# Edits to an antibody Fv directed at cell division protein ZapA

The target is cell division protein ZapA from Bacteroidales.

Target sequence: MNDKLKINLIIAGSSHTLFIKPEEEELIRKAAKLIEIKLANYTGRLGADKTKTQQDFLSMTALELSYAYLKMKESRDVDMLAQSIKELDEDLGGYLKND

Starting Fv, with VH and VL each numbered sequentially: VH: QVQLQQSGAELVRAGSSVKMSCKASGYTFTDYDMNWVKQRPGQGLEWIGYIDPGSGRTSYNEKFKGKTTLTVDRSSSTAYMQLRSLTSEDAAVYFCARGPPRVFVWSTSRFESWGQGTTLTVSS VL: DIQMTQTTSSLSASLGDRVTISCRASQDVFYDLNWYQQKPDGTVKLLIYYAIFLHSGVPSRFSGSGSGTDYSLTISNLEHEDIATYFCQQNLSLSPTFGGGTKLEIK

All structures and binding effects described here are model predictions, not experimental findings.

## 1. VH R57E

Assuming the binder acquires VH R57E, the complex is predicted to be more stable. In CDR-H2, Arg57 grazes target Arg45 and Ala48, whereas Glu57 grazes only Ala48 and forms no salt bridge. Removing a positive charge near Arg45 may explain the gain, although VH Arg102 now sits close to that arginine. This variant becomes the parent.

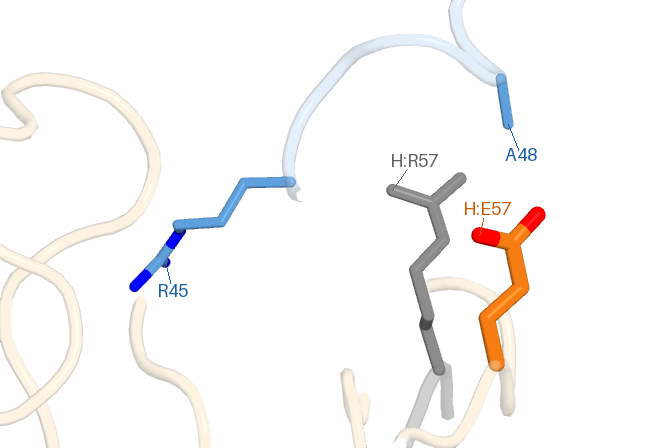
VH R57E near target Arg45 and Ala48, with the old side chain in gray, the new one in orange and target residues in blue. Dashes in these pictures mark polar contacts in a single prediction; a bond that most other predictions lack is treated as absent in the text.

## 2. VL F53Q

As far as predicted binding goes, VL F53Q is neutral. Phe53 in CDR-L2 rests against target Lys71 and Met72. Gln53 keeps Lys71 and trades Met72 for a hydrogen bond to target Ser75, apparently an even exchange. The parent is retained.

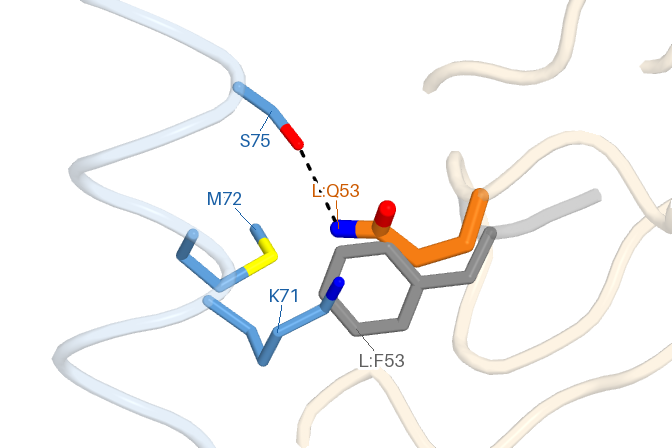
VL F53Q with target Lys71, Met72 and Ser75.

## 3. VL F30Y

The VL F30Y variant is predicted to bind on par with the parent. Phe30 in CDR-L1 lies against target Lys30 and Leu34, but the variant docks differently, placing Tyr30 on target Ala40 and Gly44. The tie therefore does not show that the original site accepts a hydroxyl. The edit is not kept.

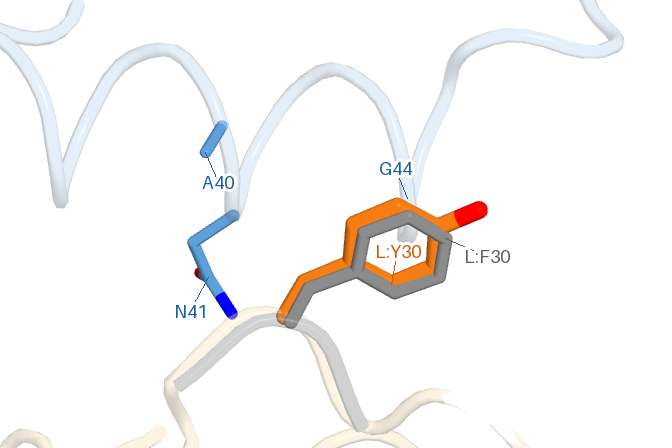
VL F30Y with target Ala40, Asn41 and Gly44, the old binder overlaid on the new pose.

## 4. VL F53W + L92S

With VL F53W + L92S, the complex is expected to be far less stable. In the parent, Phe53 covers target Lys71 and Met72, while Leu92 in CDR-L3 contacts target Ile37 and hydrogen-bonds to Asn41 through the backbone. The variant yields no reliable binding arrangement. The bulkier ring, the loss of leucine's hydrophobic surface or both could be responsible. Both edits are dropped.

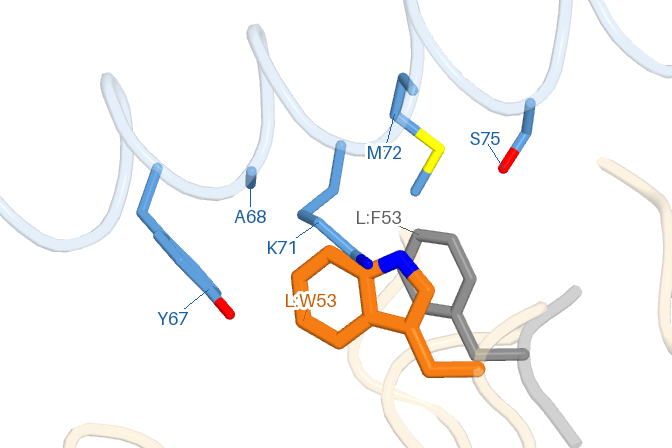
VL F53W with target Tyr67, Ala68, Lys71, Met72 and Ser75.

## 5. VL F53R

For modelled binding, VL F53R is detrimental. Arg53 stays against target Lys71 and hydrogen-bonds to its backbone, but gives up Met72. Glutamine also gives up Met72 without a penalty, so a positive charge beside the lysine is the likelier problem. Phe53 stays.

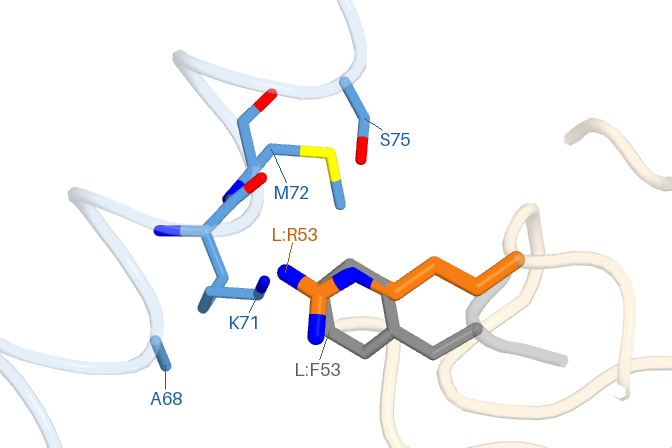
VL F53R with target Ala68, Lys71, Met72 and Ser75.

## 6. VL F30R

Predicted binding of the VL F30R variant is far weaker than that of the parent. The phenylalanine's packing against target Lys30 and Leu34 is lost, and the Fv cannot be placed with confidence. Arginine probably suits neither the hydrophobic leucine nor the positive charge of the surrounding helix. The edit is discarded.

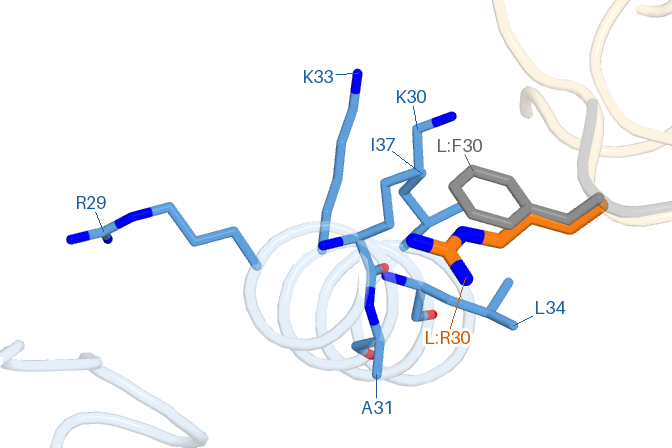
VL F30R overlaid on the parent's pose, with target Arg29, Lys30, Lys33, Leu34 and Ile37.

## 7. VH Y50W + VL L92H

If the binder takes on VH Y50W + VL L92H, the complex is predicted to be much less stable. The pose changes. In CDR-H2, Tyr50 brushes target Arg45, while Trp50 has no consistent contact. His92 loses the leucine's contacts with target Ile37 and Asn41 and only skims Gly44 and Arg45. This second large loss involving Leu92 suggests that it matters, but neither round isolates it. The parent is unchanged.

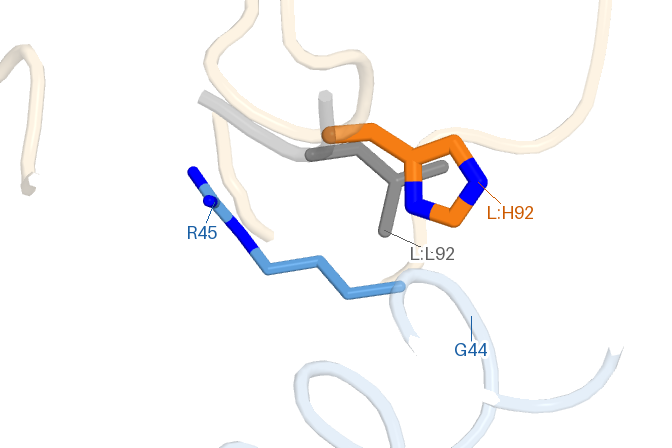
VL L92H with target Gly44 and Arg45, the old binder overlaid on the new pose.

## 8. VH V105L

In terms of predicted binding, VH V105L is beneficial. Val105 in CDR-H3 lies against target Tyr42 and Arg45, with a backbone hydrogen bond to Tyr42. Leu105 keeps that bond and shifts its packing to target Leu63, which VH Trp106 releases. The longer aliphatic side chain plausibly fits this hydrophobic surface better. The edit is carried forward.

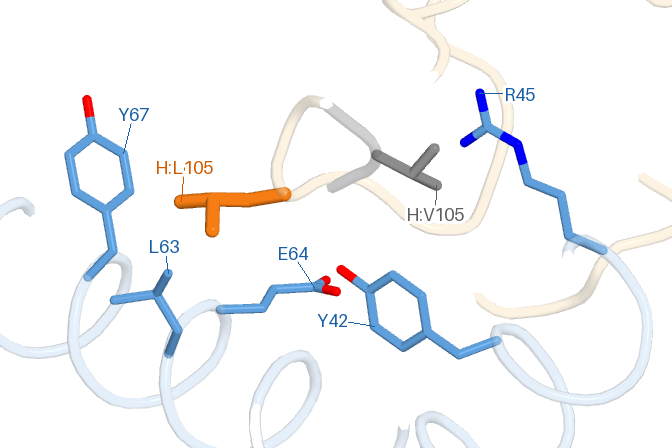
VH V105L with target Tyr42, Arg45, Leu63, Glu64 and Tyr67.

## 9. VH L105V + T108S

The VH L105V + T108S variant is computed to bind more weakly than the parent. The restored valine loses target Leu63 and the hydrogen bond to Tyr42, which it now only grazes. Further along CDR-H3, serine loses the light contact of Thr108 with target Arg45. The result agrees with round 8, though Ser108 may contribute. Neither edit is kept.

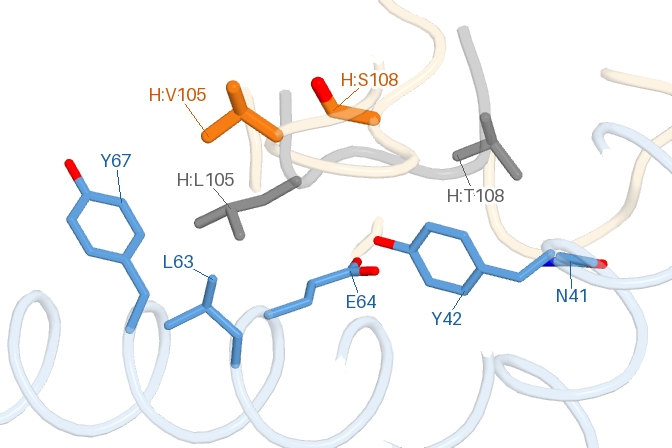
VH L105V + T108S with target Asn41, Tyr42, Leu63, Glu64 and Tyr67.

## 10. VH W106G + VL D32Y

Given VH W106G + VL D32Y, the modelled complex is more stable. Trp106 lies against target Glu64 and Tyr67. Gly106 instead makes a backbone hydrogen bond to Glu64, and VH Phe104 takes over Tyr67. In CDR-L1, Asp32 forms a salt bridge with target Lys38 but sits near the like-charged Glu64. Tyr32 packs against Lys38 and hydrogen-bonds to Glu64. VL Phe53 also gains contact with target Ser75.

Relief of charge repulsion and a repacked CDR-H3 could both contribute, and their shares cannot be separated. Both edits enter the parent.

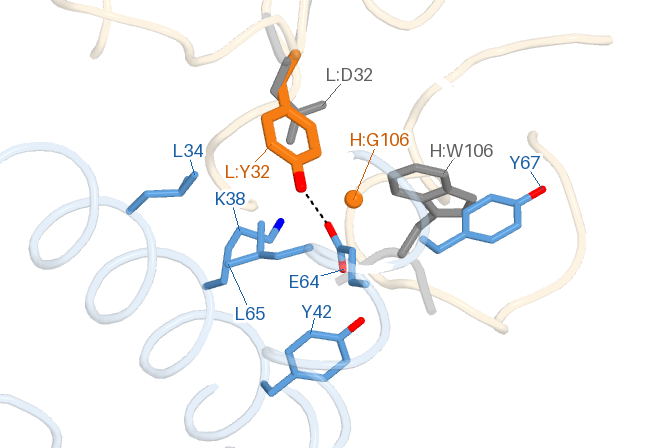
VH W106G + VL D32Y with target Leu34, Lys38, Tyr42, Glu64 and Tyr67.

## 11. VH V103I

Where predicted binding is concerned, VH V103I is neutral. Val103 in CDR-H3 only brushes target Tyr42 and Met60, and Ile103 brushes Met60 alone. The extra carbon seems to find no useful packing, and Val103 remains.

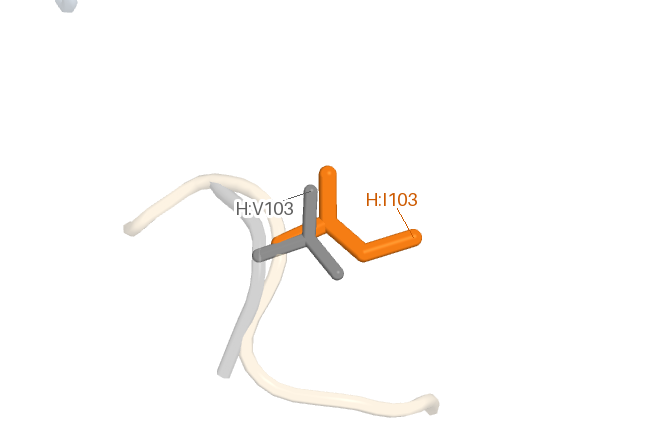
VH V103I, with no target residue close enough to be drawn.

## 12. VL Y31N

Expected binding of the VL Y31N variant matches that of the parent. Tyr31 in CDR-L1 rests on target Met72, which the smaller asparagine hardly reaches. Elsewhere, VH Asp52 gains a salt bridge with target Arg45. Either the ring contributes little or the new bridge offsets its loss. The parent stands.

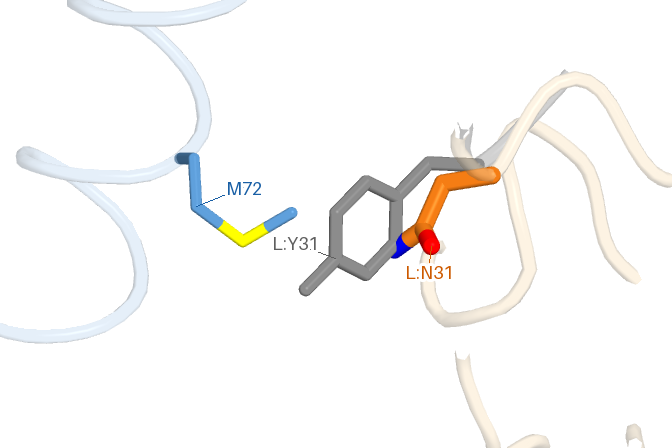
VL Y31N with target Met72.

## 13. VH G54D + S55T

Once the binder carries VH G54D + S55T, the complex is predicted to be about as stable as before. Neither CDR-H2 position has a persistent target contact, before or after. The salt bridge from VH Asp52 to target Arg45 appears again, with no net gain. The edits are set aside.

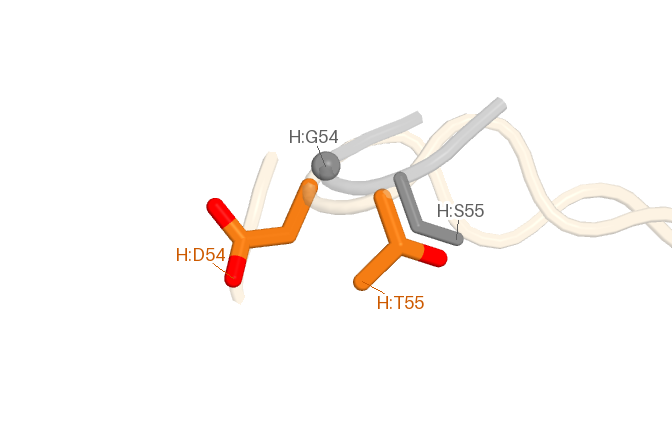
VH G54D + S55T, with no target residue close enough to be drawn.

## 14. VH V103P + VL Y32D

For computed binding, VH V103P + VL Y32D is detrimental. Pro103 grazes target Tyr42 and Leu46 rather than Tyr42 and Met60. Asp32 restores the salt bridge with target Lys38, but replaces the hydrogen bond to Glu64 with a like-charge pairing. VH Phe104 loses target Glu64 and Tyr67, and VH Leu105 loses Asn41.

New contacts from VH Gly106, VL Tyr49 and VL Leu94 to target Tyr42, Lys71 and Gly44, respectively, evidently do not compensate. The result is consistent with a preference for Tyr32, but proline may also distort CDR-H3. Both edits are dropped.

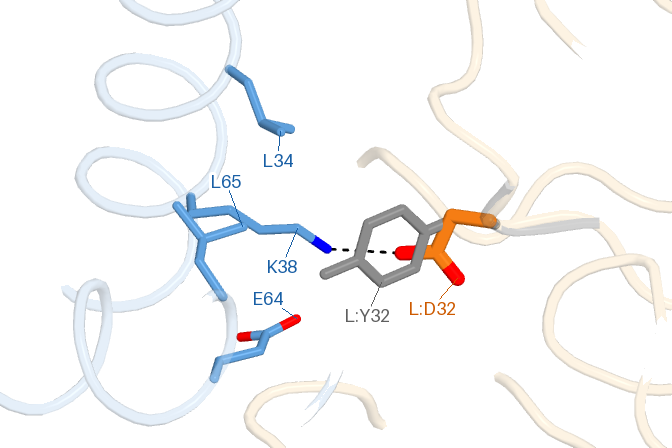
VL Y32D with target Leu34, Lys38, Glu64 and Leu65.

## 15. VL S93L

The VL S93L variant has predicted binding level with the parent's. Ser93 in CDR-L3 skims target Asn41, and leucine adds only a glancing contact with target Ile37, probably burying too little surface to matter. Ser93 is retained.

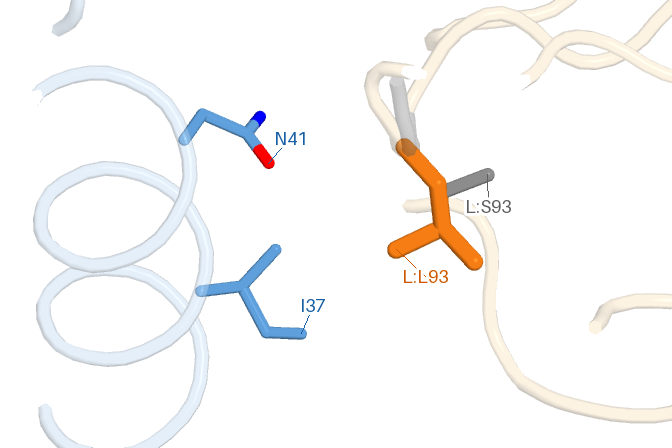
VL S93L with target Ile37 and Asn41.

## 16. VL F53T

Should the binder acquire VL F53T, the complex is expected to be about equally stable. Phe53 covers target Lys71, Met72 and Ser75. Like glutamine, threonine keeps Lys71, releases Met72 and hydrogen-bonds to Ser75. VL Tyr49 and Tyr50 pick up Lys71 and VL Ile52 picks up Ser75, while VH Leu105 loses target Asn41. The changes appear to balance, and the parent is kept.

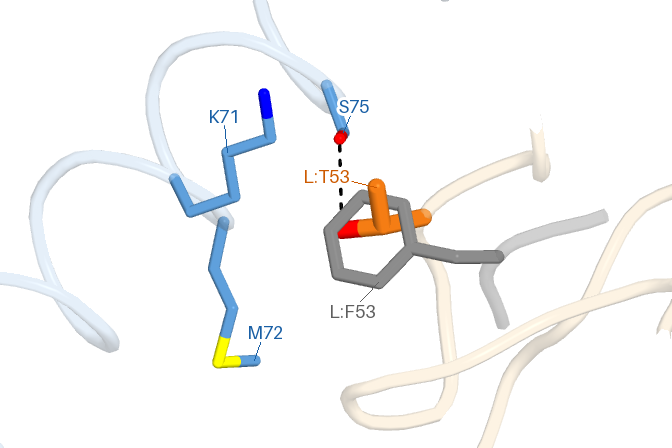
VL F53T with target Lys71, Met72 and Ser75.

## The final design

The best design is the round 10 variant, carrying VH R57E + V105L + W106G + VL D32Y. Its interface is modelled with confidence, and it is predicted to bind far better than the starting Fv.

Final sequence: VH: QVQLQQSGAELVRAGSSVKMSCKASGYTFTDYDMNWVKQRPGQGLEWIGYIDPGSGETSYNEKFKGKTTLTVDRSSSTAYMQLRSLTSEDAAVYFCARGPPRVFLGSTSRFESWGQGTTLTVSS VL: DIQMTQTTSSLSASLGDRVTISCRASQDVFYYLNWYQQKPDGTVKLLIYYAIFLHSGVPSRFSGSGSGTDYSLTISNLEHEDIATYFCQQNLSLSPTFGGGTKLEIK

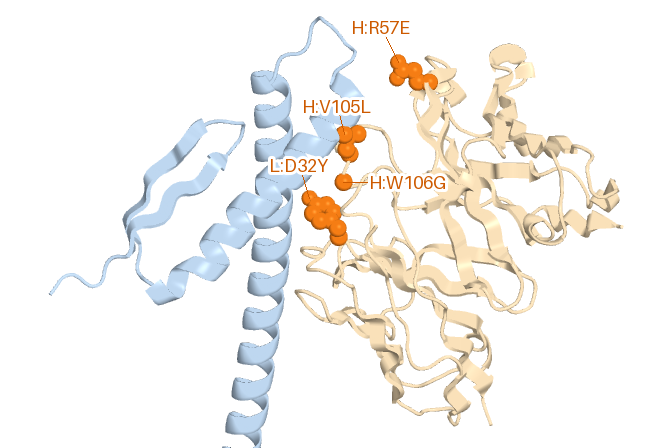
The final complex, with the target in pale blue, the binder in pale orange and side chains that differ from the start as orange spheres.

## What the target wants from a binder

The predictions favor hydrophobic packing across the target's helices, supported by selected polar contacts. In the final model, VH Phe104 covers target Met60, Leu63, Glu64 and Tyr67, and VH Leu105 lies against Asn41, Tyr42 and Arg45. Leucine is preferred to valine at VH 105. Glycine at VH 106 and tyrosine at VL 32 are favored as a pair, both hydrogen-bonding to target Glu64. Phenylalanine at VL 30 against target Leu34 is worth preserving, as probably is leucine at VL 92 against Ile37.

The target's basic residues are matched by acidic or neutral partners. VH Asp33 pairs with Arg45, VL Asp28 pairs with Lys30, and VL 53 accepts phenylalanine, glutamine or threonine beside Lys71. The substitutions tried at VH 54 and 55, VL 31 and VL 93 make little difference. The predictions argue against arginine at VH 57, VL 30 and VL 53, all near positive target residues, and more tentatively against aspartate at VL 32, where a salt bridge to Lys38 comes with a like charge beside Glu64.